# A nanobody against an actinomycete response regulator

The surface this nanobody covers lies on a response regulator transcription factor from Actinomycetes. It combines a helical patch of nonpolar side chains with loops that offer backbone groups, several acidic residues and an arginine. Every structure and every effect on binding described here is a computational prediction, not a measurement.

Target sequence: MTTGTTRPSPSAHSTHAAYVAVAPQTLGRLRLLTVGSVELNLDGMAVRIAGRGVHMAPKEFELLAVLMQNAGRLLTRRQLLDAVWGEDYPDRNKTLDVHIRRLRRHLEVDPDAYARMRTVRGLGYVFDIAD

Starting nanobody: DVQLVESGGGLVQPGGSLRLSCAASGFTSSIVNSGWFRQAPGKEREFIGAIRTLHGNKYYAISERGRFTISRDNSKNTLYLQMNSLRPEDTAVYYCAADDNWGIDVREPEKYSYWGQGTLVTVSS

Folding the sequences together gives this model.
């Protein structure tokens, strides 16, 4: 339950050109989601794996972002379909399976990243956290 | 500063309609989820509907399907809630919420980092 505003912060509003240089170390935090060698820039929808830029289609990025935001947690097929394709999206299409396969192909550039994407047969998928 | 400001609340008779607006400002990052919640006196805050900005998918509370429509005008960075066929039990403070992270469930209020102050809707004769 949330009863109010949690973080109205002026530091997120560095659009004043005169203030851009005020405290770059305190304002330089990118919205990055990192698990192992896989790094997502959530604002730019950009992916780096082991330091290399990787192009992903929007649904592939979105699926990866949801998995990584919940790294270490089993996400069911229904949860993933709901989050990425919307409520009531049917599960008898191969859409999720195809996108998981495409994600794995992107992750193959780094064996450790590839190994993190695990199928839990009959249940869903886990993106493993570091160690 | 990140701000969400709701407007459009007020007194309306049963059967009437209202359109709520939520203007978002101060975001330097992409909003991923935007949604409407409400809280009636003595009750928990409840989900009404949400939209994921990237693909535009909409999510509604089952009880509100057919009466309420959520939409977003990206050019104005404004979220709307069209409420039709209003009933006295719709009386509540209506809140706009937004989040800039990719969560798995847009229906849970604790997953939203930013909230407006709310706008009161009263449905009575």

Residues are numbered sequentially along each chain, not by an antibody scheme. All mutations are in the binder, whose three binding loops are CDR1, CDR2 and CDR3. Each mutant is made from, and compared with, the working design, meaning the best so far.

## 1. His55→Ser

His55 in CDR2 rests against target Glu62 and hydrogen-bonds to it. Serine is predicted to make a binder superior to the starting one, and this mutant becomes the working design.

Ser55 only grazes target Lys59 and Glu62, but the binder shifts, and its Trp102 gains contact with target Leu42 and Gln69. A smaller side chain may let the loops settle better, outweighing the lost hydrogen bond.

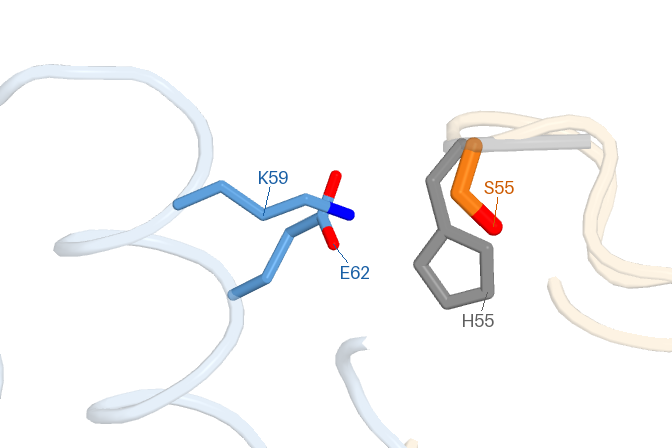
His55→Ser near target Lys59 and Glu62, with the old binder laid onto the new pose (old side chain gray, new orange, target blue). Here and below, any dashes link polar atoms that lie close in one sampled model; the text goes by what most predictions agree on, which may be fewer bonds.

## 2. Ser55→Asp + Asn57→Tyr

In CDR2, Ser55 lies near target Glu62, while Asn57 hydrogen-bonds to the backbone of target Val84 and touches Gly86. The pair greatly weakens predicted affinity and is not kept.

No reliable pose emerges. Repulsion from target Glu62 and crowding by the tyrosine are both plausible causes.

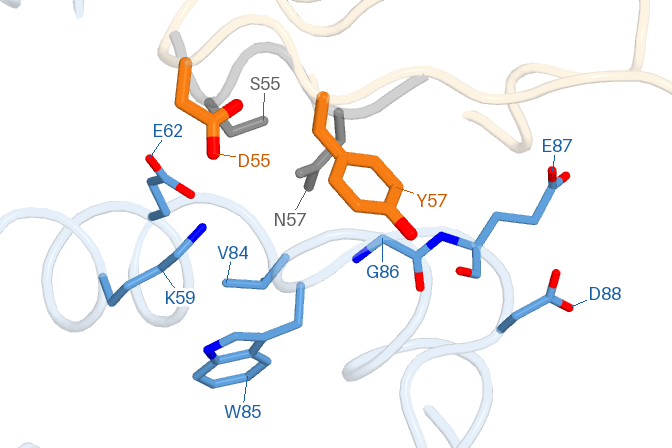
Ser55→Asp + Asn57→Tyr laid onto the earlier pose, near target Glu62, Val84 and Gly86.

## 3. Ser30→Arg + Leu54→Phe

Ser30 in CDR1 hydrogen-bonds to target Asp43 through both backbone and side chain; Leu54 in CDR2 lies against target Met45 and Glu62. With these mutations, predicted binding drops, so the working design stands.

Arg30 forms a salt bridge with target Asp43 but brings its positive charge close to target Arg31. Phe54 keeps only the Met45 contact. Either the repulsion or the reduced packing could outweigh the new bridge.

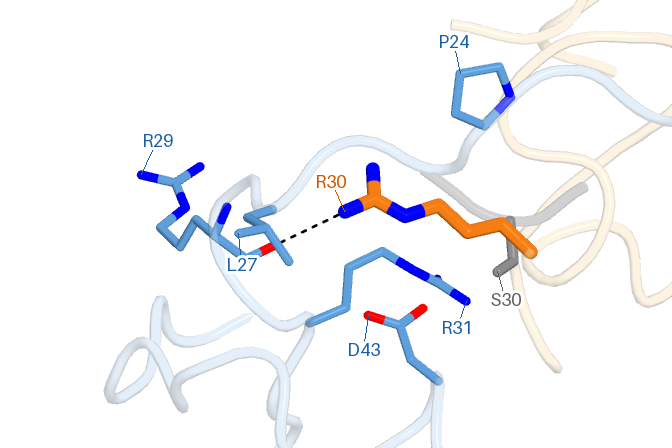
Ser30→Arg among target Arg29, Arg31 and Asp43.

## 4. Arg52→Trp + Leu54→Trp + Ser55→Asp

Arg52 hydrogen-bonds to the backbone of target Ala83, and its CDR2 neighbours Leu54 and Ser55 sit by target Glu62. The mutant is predicted to be far inferior to the working design and is set aside.

It cannot be placed with confidence. Two indole rings may be too bulky here, and Asp55 again puts an acid near an acid.

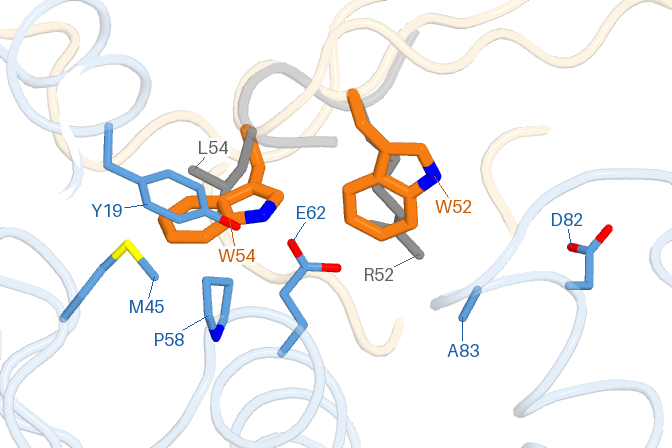
Arg52→Trp + Leu54→Trp laid onto the earlier pose, near target Met45, Glu62 and Ala83.

## 5. Ser29→Thr + Ser30→Ala + Arg107→Lys

In CDR1, Ser29 touches target Arg31 and Ser30 bonds to target Asp43. Arg107 in CDR3 forms salt bridges with target Asp82 and Glu87. Together the mutations weaken modelled affinity, and none is retained.

Thr29 adds contact with target Asp43, but Ala30 loses the hydrogen bonds and Lys107 reaches only target Glu87. Binder Tyr59 also loses packing. Even conservative changes probably matter when they remove a bonded hydroxyl or a guanidinium group that spans two acids.

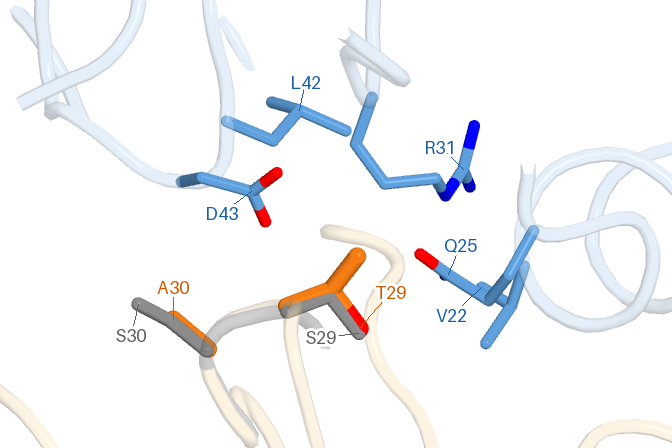
Ser29→Thr + Ser30→Ala near target Arg31 and Asp43, with the old binder overlaid on the new pose.

## 6. Gly103→Thr

Gly103 in CDR3 lightly brushes target Gln69 and Asn70. Given threonine, computed binding falls, so glycine stays.

Thr103 finds no lasting contact, and in the shifted pose binder Ser30 loses its backbone hydrogen bond to target Asp43. Glycine may permit a loop shape that a β-branched residue resists.

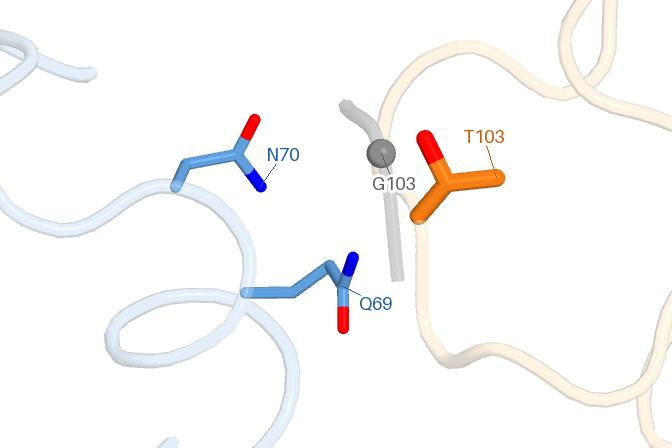
Gly103→Thr beside target Gln69 and Asn70.

## 7. Asn101→Leu

Asn101 in CDR3 leans on target Gln69. Leucine is predicted to leave the binder on par with the working design, which remains unchanged.

Leu101 makes the same contact despite a shift in pose, suggesting that this contact does not need an amide.

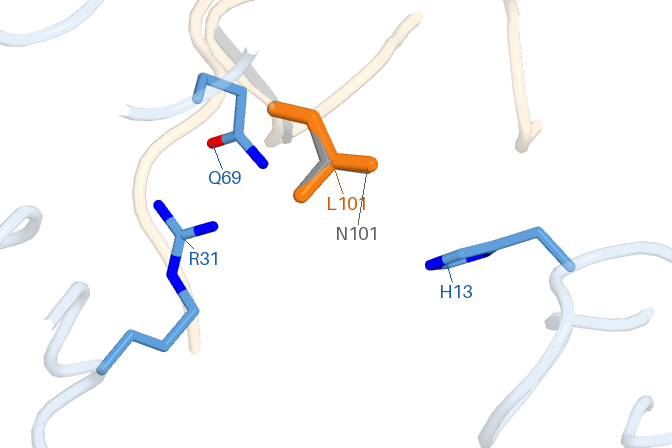
Asn101→Leu near target Arg31 and Gln69, with the old binder overlaid on the new pose.

## 8. Ser30→Asp + Tyr59→Asp + Asp100→Ser

Ser30 bonds to target Asp43. Tyr59 in CDR2 lies across target Asp82, Gly86 and Glu87, and the backbone of Asp100 in CDR3 bonds to target Arg31. This combination sharply weakens predicted affinity and is discarded.

No dependable pose results. Both new aspartates would face acidic target residues, so repulsion is a likely contributor, alongside loss of the tyrosine ring.

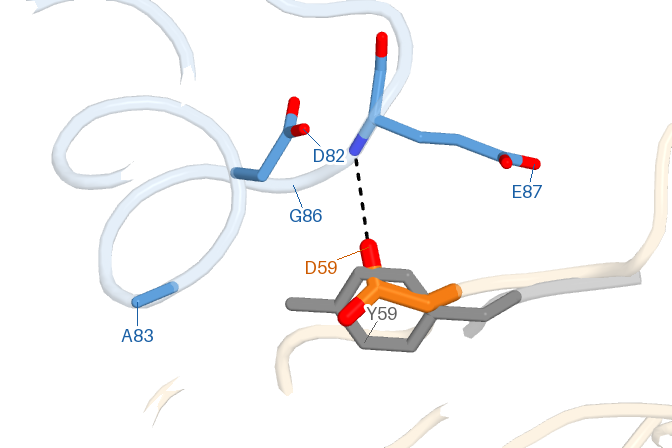
Tyr59→Asp with target Asp82, Gly86 and Glu87.

## 9. Ser55→Ile + Asn101→Asp

Ser55 scarcely reaches target Lys59 and Glu62, and Asn101 rests on target Gln69. With both replaced, predicted binding drops steeply, and the working design stands.

The pose is too uncertain for contacts to explain this. Isoleucine may crowd position 55, or a charge at 101 may be costly to bury.

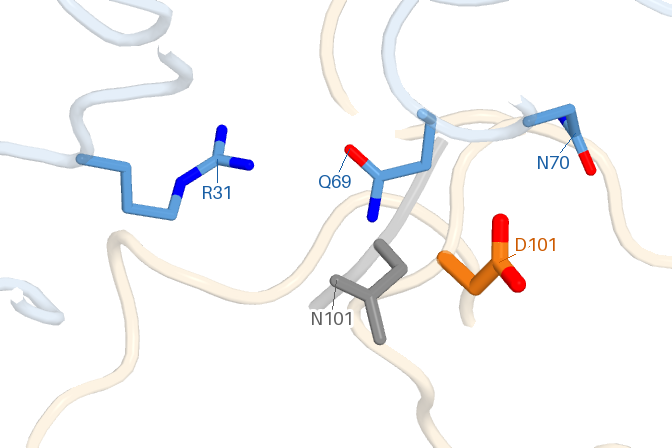
Asn101→Asp with target Arg31, Gln69 and Asn70.

## 10. Arg52→Phe + Tyr59→Ser + Ile104→Asn

Arg52 and Tyr59 bond to the target backbone at Ala83 and Asp82, respectively. Ile104 in CDR3 nestles against target Leu75, Gln79 and Ala83. The mutant is expected to be an inferior binder and is not kept.

It adopts a different pose, with Phe52 against target Glu108 and Tyr114, while Ser59 and Asn104 make little contact. Removing polar and nonpolar anchors together probably undermines the original site.

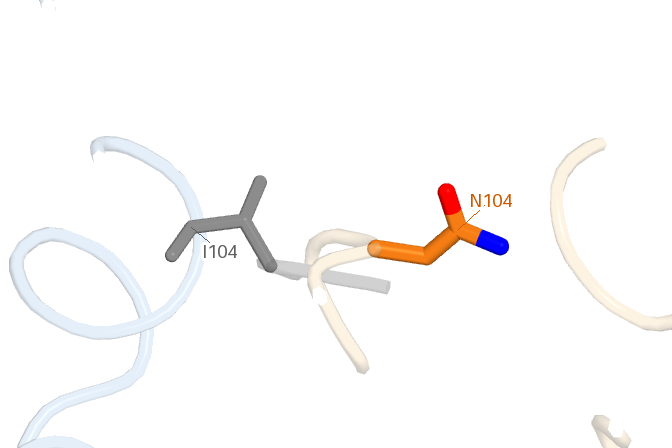
Ile104→Asn, with the old binder overlaid on the new pose and no target residue near enough to draw.

## 11. Arg52→Lys + Asn101→Gly + Glu110→Ser

Arg52 bonds to target Ala83 and Asn101 touches target Gln69, whereas Glu110 in CDR3 has no consistent partner. These mutations weaken computed affinity and are dropped.

Lys52 still touches target Ala83 but lacks the hydrogen bond, Gly101 hardly reaches target Gln69, and binder Ile104 leaves target Leu75. Positive charge alone may not suffice at 52, although that effect is not isolated.

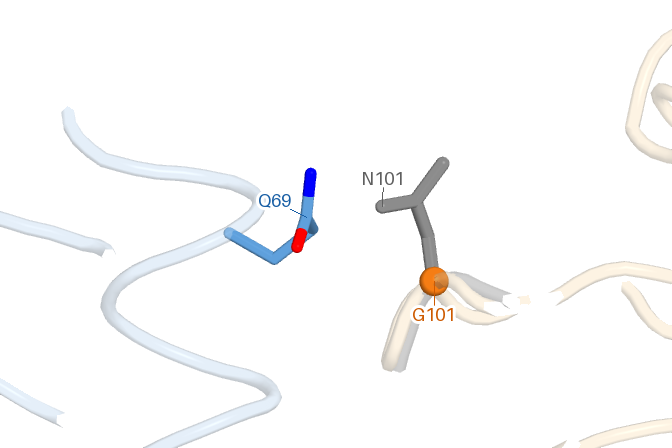
Asn101→Gly beside target Gln69, with the old binder overlaid on the new pose.

## 12. Arg52→Ser + Asn57→Leu + Ile104→Tyr

Arg52 and Asn57 hold the target backbone at Ala83 and Val84, and Ile104 meets the patch around target Leu75. Given these mutations, modelled binding falls greatly, so the working design stays.

The binder docks differently, with Leu57 on target Thr34 and Glu39, and Tyr104 on target Ala46, Gly53 and Val54. These contacts apparently do not repay the loss of the original ones.

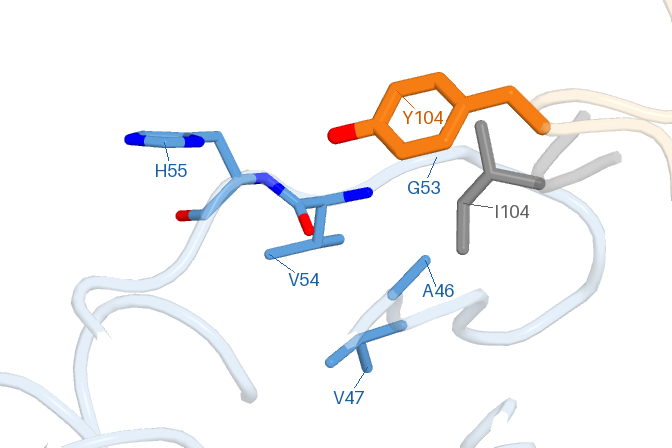
Ile104→Tyr near target Ala46, Gly53 and Val54, with the old binder overlaid on the new pose.

## 13. Asn33→Ala + Ile104→Leu + Lys111→Asn

Ile104 contacts target Leu75, Gln79 and Ala83; neither Asn33 in CDR1 nor Lys111 in CDR3 steadily touches the target. The mutant is predicted to be superior, and all three mutations enter the working design.

Leu104 keeps target Leu75 and Gln79, while Ala33 and Asn111 remain without partners. Binder Ser30, Asn57 and Asn101 gain hydrogen bonds to target Asp43, Trp85 and Arg31, respectively, though binder Trp102 leaves target Leu42 and Gln69. The loops may be better seated, but no single mutation can be credited.

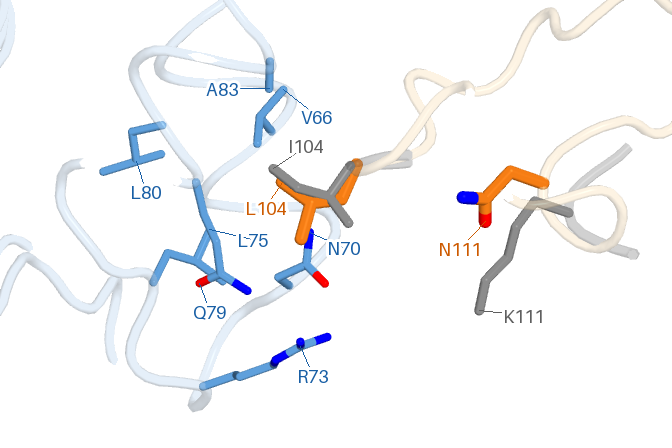
Ile104→Leu + Lys111→Asn, with target Leu75, Gln79 and Ala83.

## 14. Ser30→Lys + Arg107→His

Ser30 hydrogen-bonds to target Asp43, and Arg107 pairs with target Asp82 and Glu87. The two mutations severely weaken predicted affinity and are not carried forward.

No trustworthy pose is found. Histidine, shorter and mostly neutral, is unlikely to maintain the salt bridges, and lysine may be repelled by target Arg31.

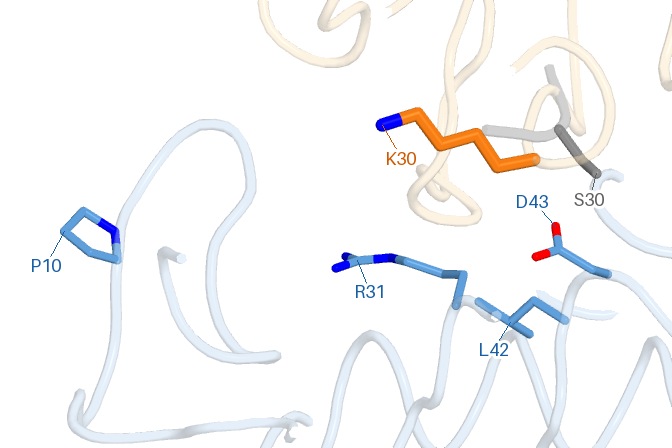
Ser30→Lys with target Arg31, Leu42 and Asp43.

## 15. Arg52→Ser + Lys58→Pro

In CDR2, Arg52 bonds to the backbone of target Ala83, while Lys58 just brushes target Glu87. With this pair, expected binding drops sharply, and the working design stands.

The binder takes another pose, in which Ser52 bonds to target Glu39 and Pro58 has no stable contact. Loss of the arginine or distortion by proline could be responsible.

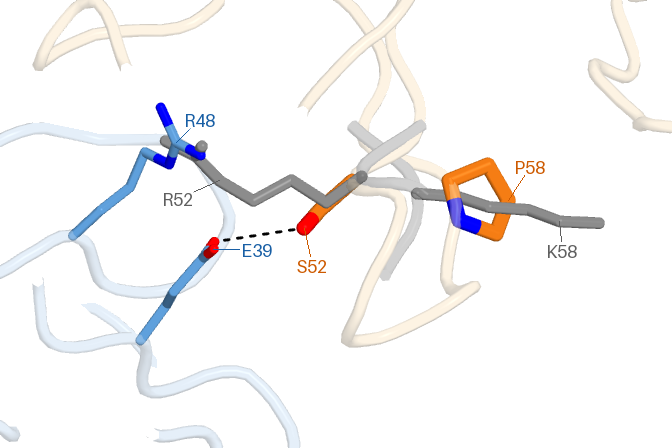
Arg52→Ser + Lys58→Pro with target Glu39 and Arg48, the old binder overlaid on the new pose.

## 16. Ser34→Met + Asn101→Leu

Ser34 in CDR1 has no regular target contact. Asn101 now hydrogen-bonds to target Arg31 and, through its backbone, to target Gln69. The pair is predicted to give a superior binder, which becomes the working design.

Leu101 only skims target Arg31, Leu42 and Gln69, Met34 gains no partner, and binder Arg52 regains packing against target Ala83. These contacts hardly explain the gain. Leucine alone is neutral in mutant 7, so Met34 may help from within the binder, though the backgrounds differ.

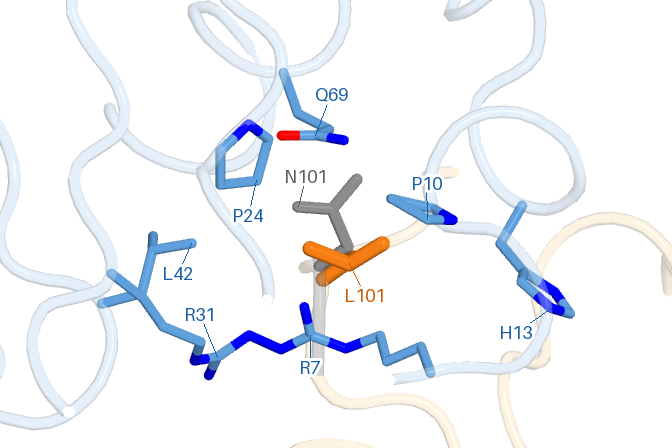
Asn101→Leu near target Arg31, Leu42 and Gln69.

## 17. Leu101→Gly + Trp102→Phe + Ser113→Asp

In CDR3, Trp102 spreads over target Met45, Phe61, Glu62 and Ala65, while Leu101 and Ser113 make only glancing contacts. These mutations greatly weaken computed affinity and are set aside.

Phe102 reaches just target Leu42 and Ala65. Gly101 makes a backbone hydrogen bond to target Gln69, and Asp113 a salt bridge to target Arg7, but these probably cannot offset the lost nonpolar packing.

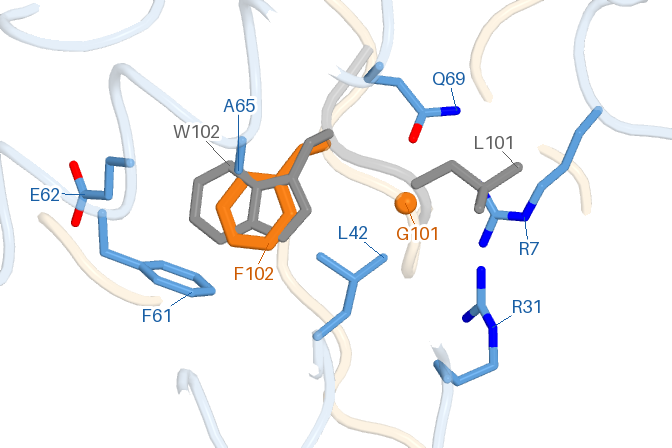
Leu101→Gly + Trp102→Phe near target Leu42, Phe61, Ala65 and Gln69.

## 18. Tyr59→Leu + Leu104→Phe + Tyr114→Asn

Tyr59 bonds to the backbone of target Asp82, and Leu104 touches target Leu75 and Gln79. Tyr114 in CDR3 has no persistent target contact. The mutant is predicted to be far inferior and is not kept.

Its placement is uncertain. Leucine cannot supply the hydroxyl of Tyr59, and phenylalanine may fit poorly at 104.

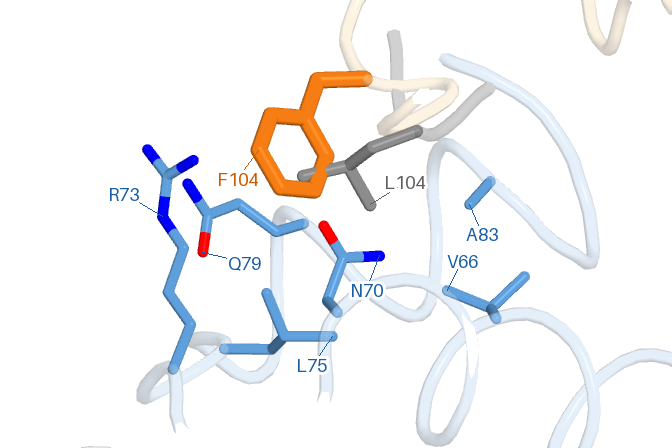
Leu104→Phe with target Val66, Leu75 and Gln79.

## What this target wants from a binder

The best design is mutant 16, which carries Asn33→Ala + Ser34→Met + His55→Ser + Asn101→Leu + Ile104→Leu + Lys111→Asn. It is predicted to bind far better than the start, with a confidently modelled interface.

Final sequence: DVQLVESGGGLVQPGGSLRLSCAASGFTSSIVAMGWFRQAPGKEREFIGAIRTLSGNKYYAISERGRFTISRDNSKNTLYLQMNSLRPEDTAVYYCAADDLWGLDVREPENYSYWGQGTLVTVSS

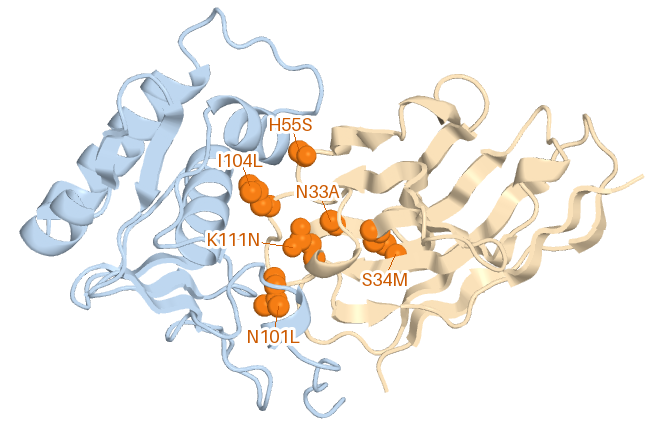
The final complex, with the target pale blue, the binder pale orange and side chains that differ from the start as orange spheres.

The predictions favor a nonpolar centre supplied by CDR3: tryptophan at 102 over target Met45, Phe61 and Ala65, glycine at 103, and an aliphatic residue at 104 against target Leu75. Binder Leu54 adds packing on target Met45.

Around that centre they favor well-placed polar groups. Binder Arg52, Asn57 and Tyr59 hydrogen-bond to the target backbone from Asp82 to Val84, and Arg107 bridges target Asp82 and Glu87. Binder Ser30 bonds to target Asp43, and Asp100 pairs with target Arg31. Small, neutral serine suits position 55, and 101 accepts asparagine or leucine. Positions outside the interface, such as 33, 34 and 111, may help indirectly.

The predictions disfavor new acids facing the target's acids, long basic residues at 30, aromatic rings at 104, and replacement of Arg52, Tyr59, Trp102 or Arg107. Because these warnings come from combined mutations, the share of each substitution remains an inference.